Designing a minibinder against Endoribonuclease L-PSP

The surface that the binder covers on Endoribonuclease L-PSP, a bacterial protein, is mostly helical, with one loop residue at its edge. It mixes oily and polar ground, as the numbered residues below the sequence show.

Target sequence: MSSIEVIHSERAPKAVGPYSQAVVSGGVLYASGQIGLDPQAGTLVADDVESQAVQVTKNLSAVLAEAGASLTDILKVNIFLTDMGDFPKVNGIYAQWLGDHRPARATVAVAALPLGAKVEMDLVAKAG

The oily part is formed by the target's Val54, Ile93 and Trp97, with Gln96 among them. Around it lie the charged Asp48, Glu50 and Lys58 and the small polar Ser51. Asp48 is the loop residue.

The binder is a minibinder of 64 residues with two strands and two helices.

Starting design: RRYIVNADGDYDEDEIDAAAEEAFEDFADIEDDEEQSRAMRERVRDKMEEQGEDIEDLFVVVKN

Co-folded model of the target and the binder:
Amino acid sequence: MSSIEVIHSERAPKAVGPYSQAVVSGGVLYASGQIGLDPQAGTLVADDVESQAVQVTKNLSAVLAEAGASLTDILKVNIFLTDMGDFPKVNGIYAQWLGDHRPARATVAVAALPLGAKVEMDLVAKAG
Amino acid sequence: RRYIVNADGDYDEDEIDAAAEEAFEDFADIEDDEEQSRAMRERVRDKMEEQGEDIEDLFVVVKN
């Protein structure tokens, strides 16, 4: 029976509800969705989608690093936007984040995100 | 006219800010924000590397 490892990074926003920042099982990491929260303050870093997207990627990177995973271990990313018109901005930041790595991806617009966020991302990655 | 510069690593914040400001001015004529951001990022990375600064995970993003 495979165990489930809980991942917690001090460099990512604390889980303030019934979830973990990520879990690992069977050699796969499943990250919770991240919005643009400052890891220490727990509030959105700014109102603009660009600042939020940069912070989302930093939060996810911290969670991956805590699990010993790198960005090239990412298998799939989901991007959630409250306005599809923000896609070009978010896509540019995403490209700066991942460099040449091209994981699977889905991007959708949703009615709302937590705390009025404009962007959220989650991911699945190899672990171990 | 604004931009984000963000990086990790062990570098001088005054130097990265100066590099980003210079790049923003040098590439002010680029109309496409994505293209301007890419040009600025390359310039900032090059300048910081020339100065021996240790930067990781560099973002340079034009906000318009």

Strand 2 of the binder does much of the work. Phe59 lies against the target's Val54, Ile93, Gln96 and Trp97; the backbone of Val60 hydrogen-bonds to Gln96; Val61 meets Glu50 and Ile93; and Lys63 forms a salt bridge with Asp48 while resting against Glu50. On strand 1, Ile4 contacts Glu50 and Ser51, Asn6 hydrogen-bonds to Lys58 and also touches Val54, and Asp8 pairs its negative charge with Lys58. From helix 2, the Arg41 side chain hydrogen-bonds to the backbone of Gln96 and lies against that residue.

The structures and the outcomes below are all computed, and no experiment has tested them. Each mutant is compared with the current lead, which at first is the starting design.

1. The first mutant carries p.Asn6Arg/p.Val61Leu/p.Asn64Gln. Asn6 hydrogen-bonds to the target's Lys58 and touches Val54, Val61 sits against Glu50 and Ile93, and Asn64, the last residue, only grazes Glu50 and Lys89. Predicted call: the combination reduces binding, by a wide margin. The current lead stays. The model does not place this mutant reliably, so its new contacts cannot be read. One likely factor is charge, since Arg6 would bring a positive group towards the positive Lys58.

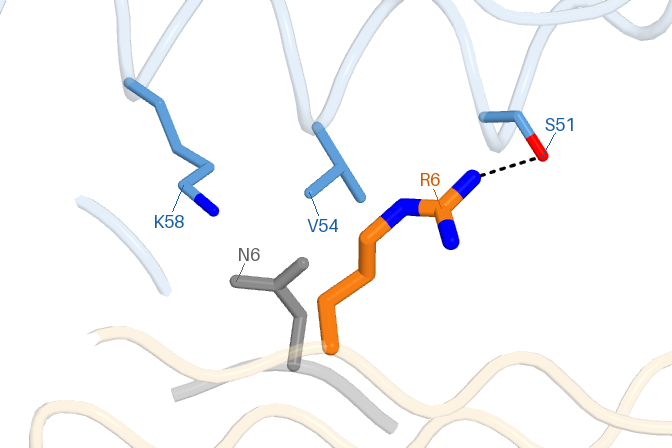
Close-up of p.Asn6Arg near the target's Ser51, Val54 and Lys58, with the old side chain in gray, the new one in orange and the target's residues in blue. The close-ups each come from a single predicted structure, whose polar contacts are dashed; some don't hold up in repeat predictions, and the text doesn't count them.

2. The next mutant carries p.Arg41Gln/p.Phe59Ile. In the current lead, the Arg41 side chain bonds to the backbone of the target's Gln96 and rests on that residue, while Phe59 covers Val54, Ile93, Gln96 and Trp97. The predicted outcome for engagement of the target is a loss, though not among the most severe kind. The current lead stays. Gln41 still hydrogen-bonds to Gln96, and Ile4 gains a contact with Val54, but Ile59 reaches only Val54 and Gln96. The lost oily contact with Ile93 and Trp97 may be the cost, although the two substitutions are not separated.

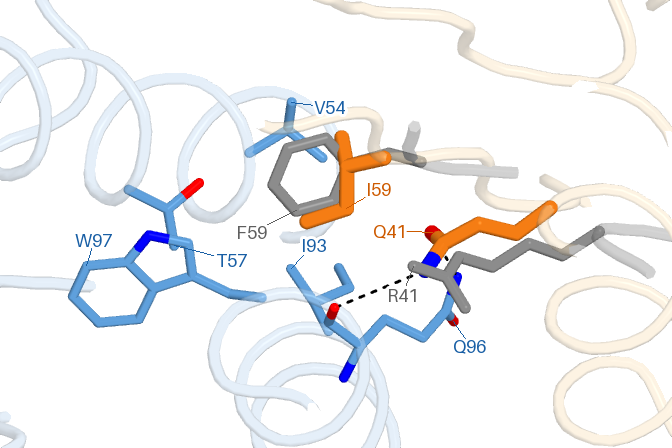
Close-up of p.Arg41Gln/p.Phe59Ile with the target's Val54, Thr57, Ile93, Gln96 and Trp97.

3. This mutant carries p.Asp33Tyr/p.Arg41Gln/p.Asn64Asp. Asp33, on helix 2, has no steady contact with the target; Arg41 holds Gln96 as before; and Asn64 lightly meets Glu50 and Lys89. Binding outlook: likely negative, and strongly so. The current lead stays. Gln41 keeps a hydrogen bond to Gln96 but no longer lies against it, Tyr33 finds no steady partner, and Asp64 loses its slight contact. These are small changes beside so large a predicted drop, and the contacts do not fully explain it.

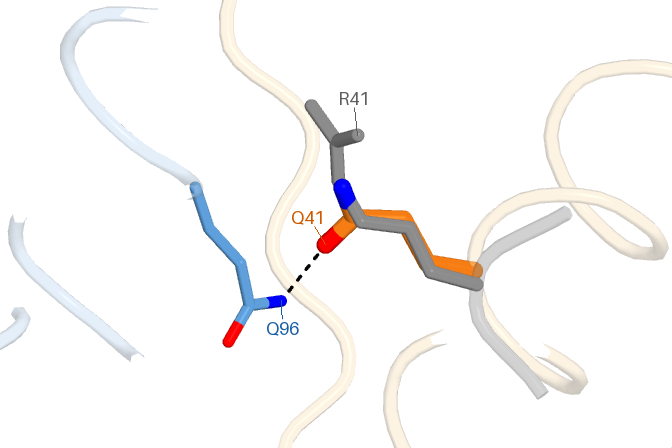
Close-up of p.Arg41Gln beside the target's Gln96.

4. Here the substitutions are p.Glu34Arg/p.Val60Ala. Glu34, on helix 2, makes only slight contact with the target's Pro88 and Gly92, and Val60, on strand 2, hydrogen-bonds to Gln96 through its backbone. The mutant binds the target much worse, probably. The current lead stays. No dependable placement comes out of the model. Alanine has the same backbone group as valine, so the missing bond is not an obvious result of the new side chain; the smaller oily group at 60 may matter, but this is uncertain.

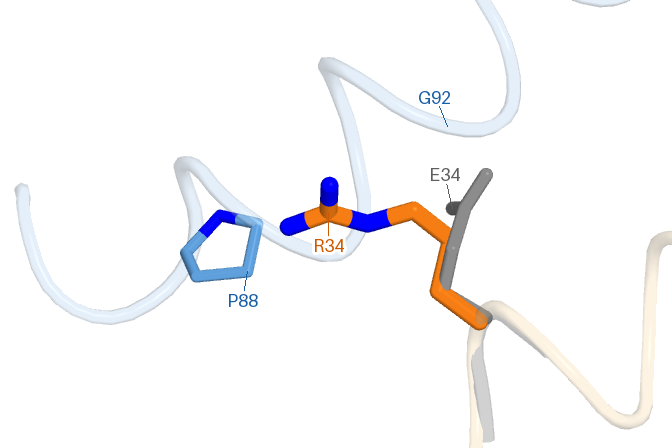
Close-up of p.Glu34Arg near the target's Pro88 and Gly92, with the variant laid onto the earlier design's pose.

5. The substitutions are p.Asn6Gln/p.Val61Tyr. Asn6 bonds to the target's Lys58 and touches Val54, and Val61 fits against Glu50 and Ile93. Carrying this pair, the binder is expected to attach to the target far less firmly. The current lead stays. The modelled position is too uncertain to list new contacts. Size offers a plausible reason: tyrosine is much bulkier than valine, and glutamine is longer than asparagine. Which of the two matters more is unknown.

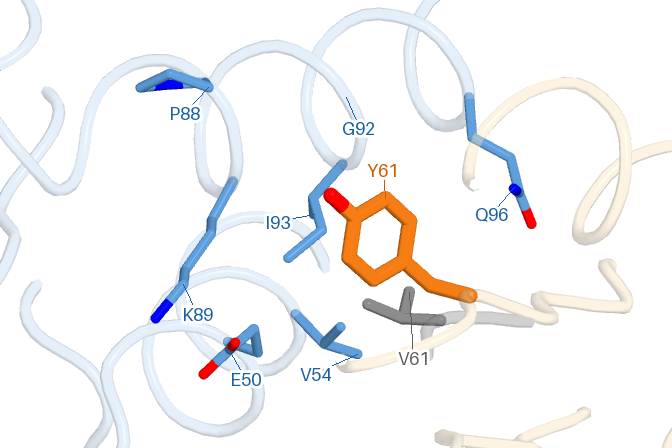
Close-up of p.Val61Tyr with the target's Glu50, Val54, Pro88, Lys89, Gly92, Ile93 and Gln96.

6. Now consider p.Asn6Asp/p.Glu34Ala/p.Val60Ile. Asn6 meets Lys58 and Val54 on the target, Glu34 lightly touches Pro88 and Gly92, and the backbone of Val60 bonds to Gln96. Predicted call: the trio reduces binding, again by a wide margin. The current lead stays. The mutant has no reliable modelled position. On charge alone, Asp6 should suit the positive Lys58, so simple attraction does not predict this result, and the contacts leave it unexplained.

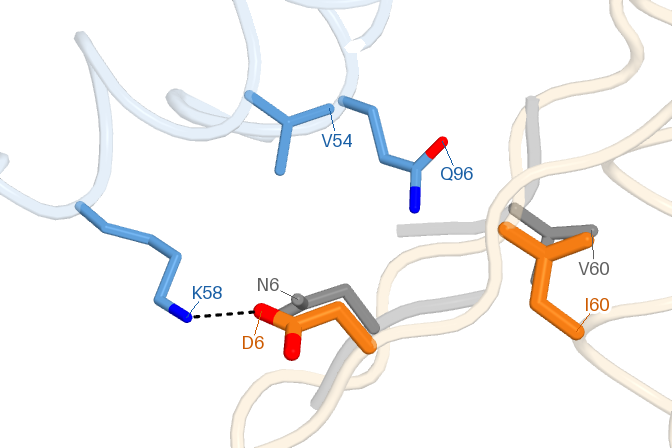
Close-up of p.Asn6Asp/p.Val60Ile with the target's Val54, Lys58 and Gln96.

7. This mutant combines p.Leu58Ala/p.Val62Thr/p.Asn64Phe. All three old residues sit at the margin of the interface: Leu58 brushes Gln96, Val62 brushes Glu50, and Asn64 brushes Glu50 and Lys89. The predicted outcome for engagement of the target is a large loss. The current lead stays. New contacts cannot be assigned with any trust. Such light contacts hardly account for the size of the drop. Two oily side chains become smaller or more polar, which may contribute.

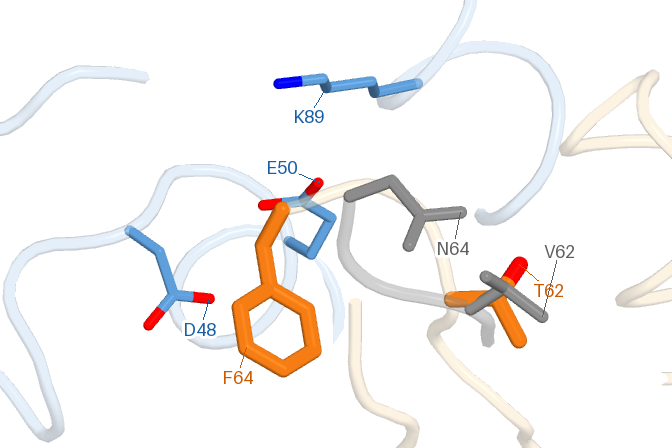
Close-up of p.Val62Thr/p.Asn64Phe with the target's Asp48, Glu50 and Lys89, with the variant laid onto the earlier design's pose.

8. The substitutions are p.Arg41Met/p.Leu58Met/p.Phe59Tyr. Arg41 bonds to the backbone of the target's Gln96, Leu58 grazes the same residue, and Phe59 covers Val54, Ile93, Gln96 and Trp97. Binding outlook: likely negative, by a large margin. The current lead stays. The model settles on no trustworthy arrangement. Methionine cannot replace arginine's hydrogen bond, which is one likely cost, but three substitutions arrive together and none can be singled out.

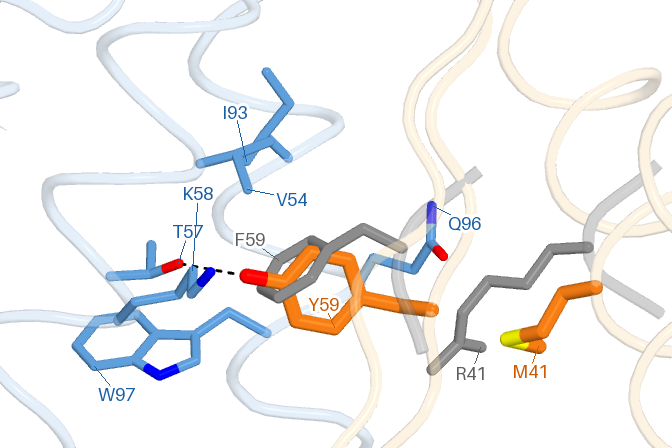
Close-up of p.Arg41Met/p.Phe59Tyr with the target's Val54, Thr57, Lys58, Ile93, Gln96 and Trp97.

9. This mutant carries p.Arg41Phe/p.Val60Ala/p.Lys63Met. Arg41 and the backbone of Val60 both bond to Gln96 on the target, while Lys63 pairs with Asp48 and lies against Glu50. The variant binds the target much worse, probably. The current lead stays. Its position at the surface is unresolved. A likely factor is the loss of positive charge at two positions, one of which faces the acidic Asp48 and Glu50.

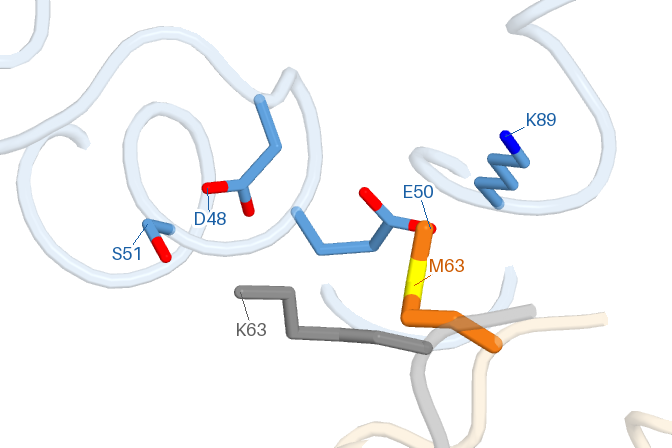
Close-up of p.Lys63Met with the target's Asp48, Glu50, Ser51 and Lys89, with the variant laid onto the earlier design's pose.

10. Two neighbors on strand 2 change in p.Leu58Glu/p.Phe59Tyr. Leu58 makes a slight contact with the target's Gln96, and Phe59 spans Val54, Ile93, Gln96 and Trp97. Carrying these substitutions, the binder is expected to attach to the target far less firmly. The current lead stays. No contacts can be read with confidence. The probable reason is polarity: glutamate puts a charge, and tyrosine a hydroxyl, where the lead has purely oily side chains.

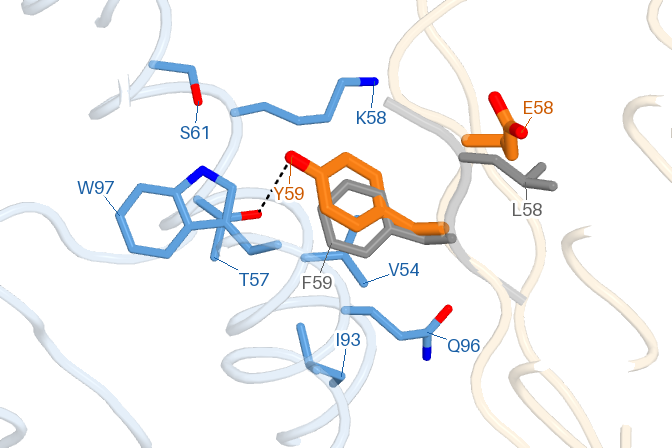
Close-up of p.Leu58Glu/p.Phe59Tyr with the target's Val54, Thr57, Lys58, Ser61, Ile93, Gln96 and Trp97.

11. Another neighboring pair is p.Phe59Val/p.Val60His. Phe59 lies over Val54, Ile93, Gln96 and Trp97 of the target, and Val60 gives its backbone hydrogen bond to Gln96. Predicted call: the pair reduces binding, and heavily. The current lead stays. The modelled placement cannot be relied on. Valine is oily but much smaller than phenylalanine, so it probably covers less of the target; histidine at 60 is also more polar than valine, and the two effects are not separated.

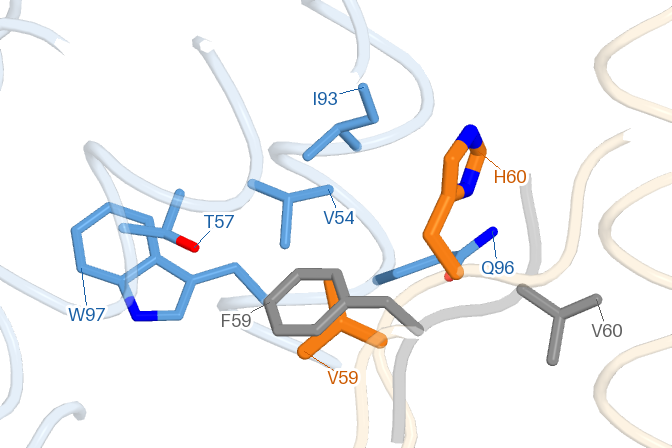
Close-up of p.Phe59Val/p.Val60His with the target's Val54, Thr57, Ile93, Gln96 and Trp97, with the variant laid onto the earlier design's pose.

12. The substitutions are p.Asp33Tyr/p.Asp57Met/p.Phe59Ile. Neither Asp33 nor Asp57, at the start of strand 2, has a steady contact with the target, whereas Phe59 meets Val54, Ile93, Gln96 and Trp97. The predicted outcome for engagement of the target is a large improvement. All three substitutions are carried forward in a new current lead. Met57 now rests on Trp97, and Ile59 keeps Ile93, Gln96 and Trp97. Ile4 reaches Val54, and Lys63 adds a hydrogen bond to Ser51. Asn6 loses its hydrogen bond to Lys58, and Asp8 its salt bridge there. The added oily contact from Met57 is a likely contributor, but the credit belongs to the set; Tyr33 still touches nothing steadily.

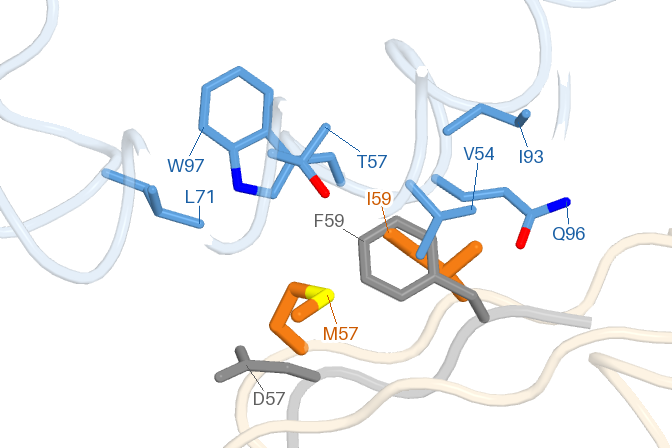
Close-up of p.Asp57Met/p.Phe59Ile with the target's Val54, Thr57, Leu71, Ile93, Gln96 and Trp97.

13. On the new lead, the next mutant carries p.Leu58Val/p.Ile59Asp. Leu58 makes slight contact with the target's Gln96, and Ile59 lies against Ile93, Gln96 and Trp97. Binding outlook: likely negative, and by a wide margin. The current lead stays. The model offers no firm position for the mutant. Asp59 would place a negative charge against the oily Ile93 and Trp97, which is a likely reason for the drop, though Val58 changes alongside it.

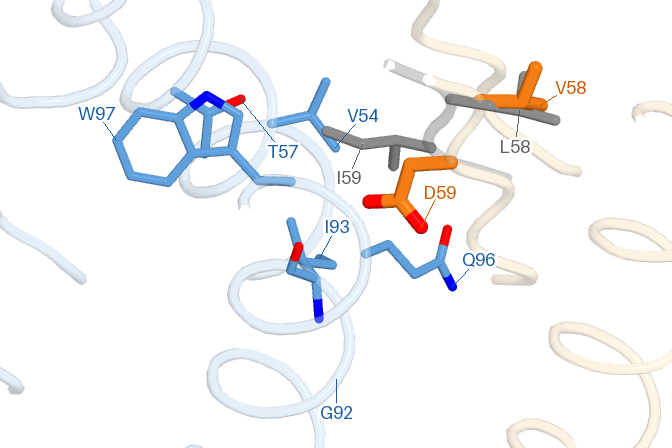
Close-up of p.Leu58Val/p.Ile59Asp with the target's Val54, Thr57, Gly92, Ile93, Gln96 and Trp97, with the variant laid onto the earlier design's pose.

14. This mutant carries p.Asn6Leu/p.Lys63Tyr. In the current lead, Asn6 rests against the target's Lys58, and Lys63 forms a salt bridge with Asp48, touches Glu50 and hydrogen-bonds to Ser51. The variant binds the target much worse, probably. The current lead stays. Its contacts cannot be stated with confidence. Tyrosine has no positive charge to pair with Asp48, a plausible cost, but the leucine at position 6 may share the blame.

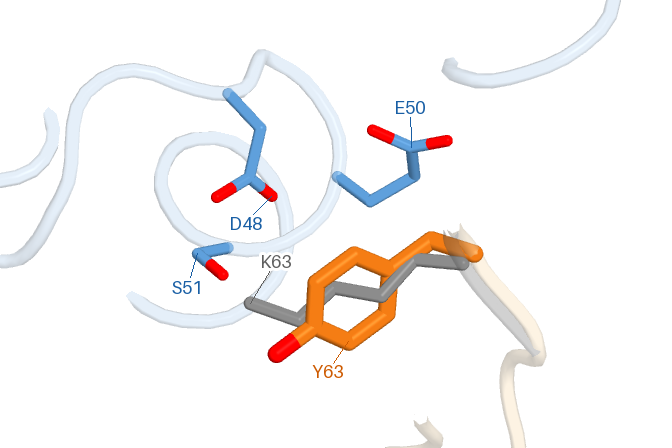
Close-up of p.Lys63Tyr with the target's Asp48, Glu50 and Ser51, with the variant laid onto the earlier design's pose.

15. The substitutions are p.Asp8Met/p.Arg41Asn. Asp8, on strand 1, no longer has a steady contact in the current lead, and the Arg41 side chain bonds to the backbone of Gln96 and lies against it. Carrying both, the binder is expected to attach to the target more firmly. Met8 and Asn41 join the current lead. Met8 makes slight contact with the target's Ser61 and Leu71, and the shorter Asn41 keeps a hydrogen bond to Gln96. Exchanging an unpaired charge for an oily side chain near Leu71 may help, but the two substitutions are not tested apart.

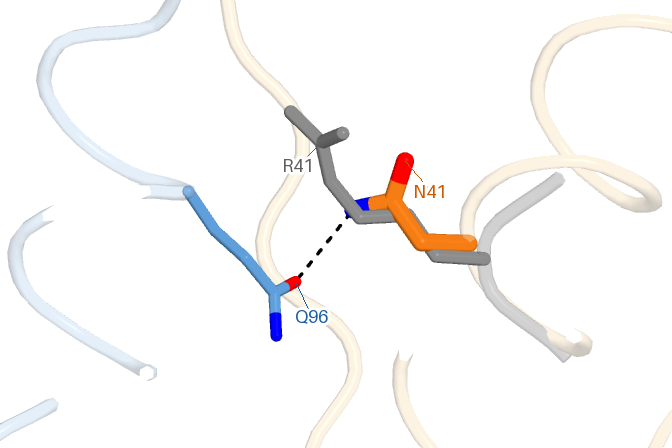
Close-up of p.Arg41Asn beside the target's Gln96.

16. This mutant carries p.Glu15Asp/p.Asn41Arg. Glu15, on helix 1, has no steady contact with the target, and Asn41 hydrogen-bonds to Gln96. Predicted call: the pair does next to nothing to binding. The current lead stays, with Glu15 and Asn41. Arg41 regains its bond to the backbone of Gln96, adds another hydrogen bond to that residue and lies against it, while Ile4 also touches Glu50. More contacts bring no predicted gain; why they do not is unclear.

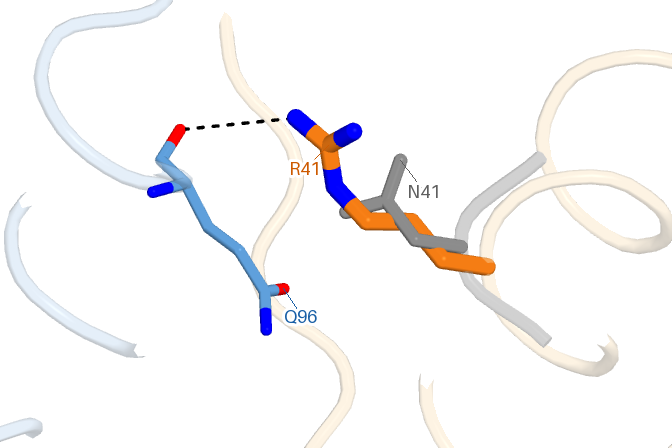
Close-up of p.Asn41Arg beside the target's Gln96.

The best design overall is therefore the lead from the fifteenth mutant, which carries p.Asp8Met/p.Asp33Tyr/p.Asp57Met/p.Phe59Ile/p.Arg41Asn relative to the start. It is predicted to bind far better than the starting design.

Final design: RRYIVNAMGDYDEDEIDAAAEEAFEDFADIEDYEEQSRAMNERVRDKMEEQGEDIEMLIVVVKN

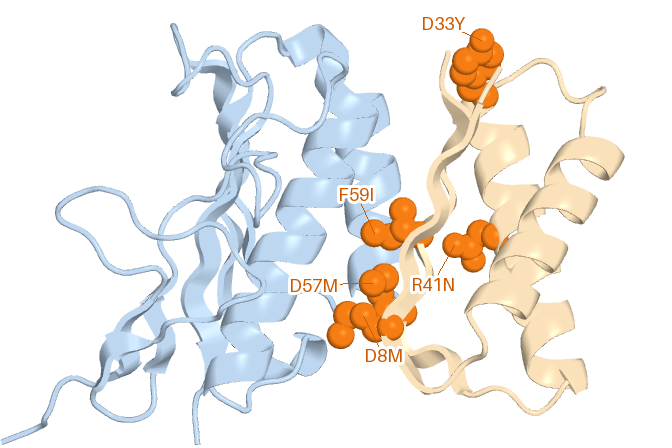
The whole final complex, with the target in pale blue, the binder in pale orange and the side chains that differ from the start as orange spheres.

What this target wants from a binder, as far as the predictions go, is an oily center with well-placed polar contacts around it. At the center, the binder's position 59 favors a sizable, purely oily side chain against Ile93 and Trp97. Isoleucine does well beside Met57 but poorly with Gln41 and the original Asp57, so its value depends on its surroundings. Tyrosine, valine and aspartate at 59 all appear in losing combinations. Met57 adds oily contact with Trp97 and, in the final design, Leu71.

At the edge, the predictions favor lysine at 63, where it pairs with Asp48 and bonds to Ser51; the uncharged methionine and tyrosine both coincide with large losses. Position 41 favors a polar side chain that can reach Gln96. Arginine and asparagine both serve, while the mutants with methionine or phenylalanine fare badly. Glutamine also loses in both its combinations, so a hydrogen bond alone is no guarantee.

Asn6, Leu58, Val60 and Val61 are best left alone on present evidence. Every replacement tried there accompanies a large predicted loss, but always with other substitutions, so the blame at any one position remains uncertain. Above all, the predictions advise against placing charge in the oily center, giving up the positive charge opposite Asp48, or counting contacts as if each one must add strength.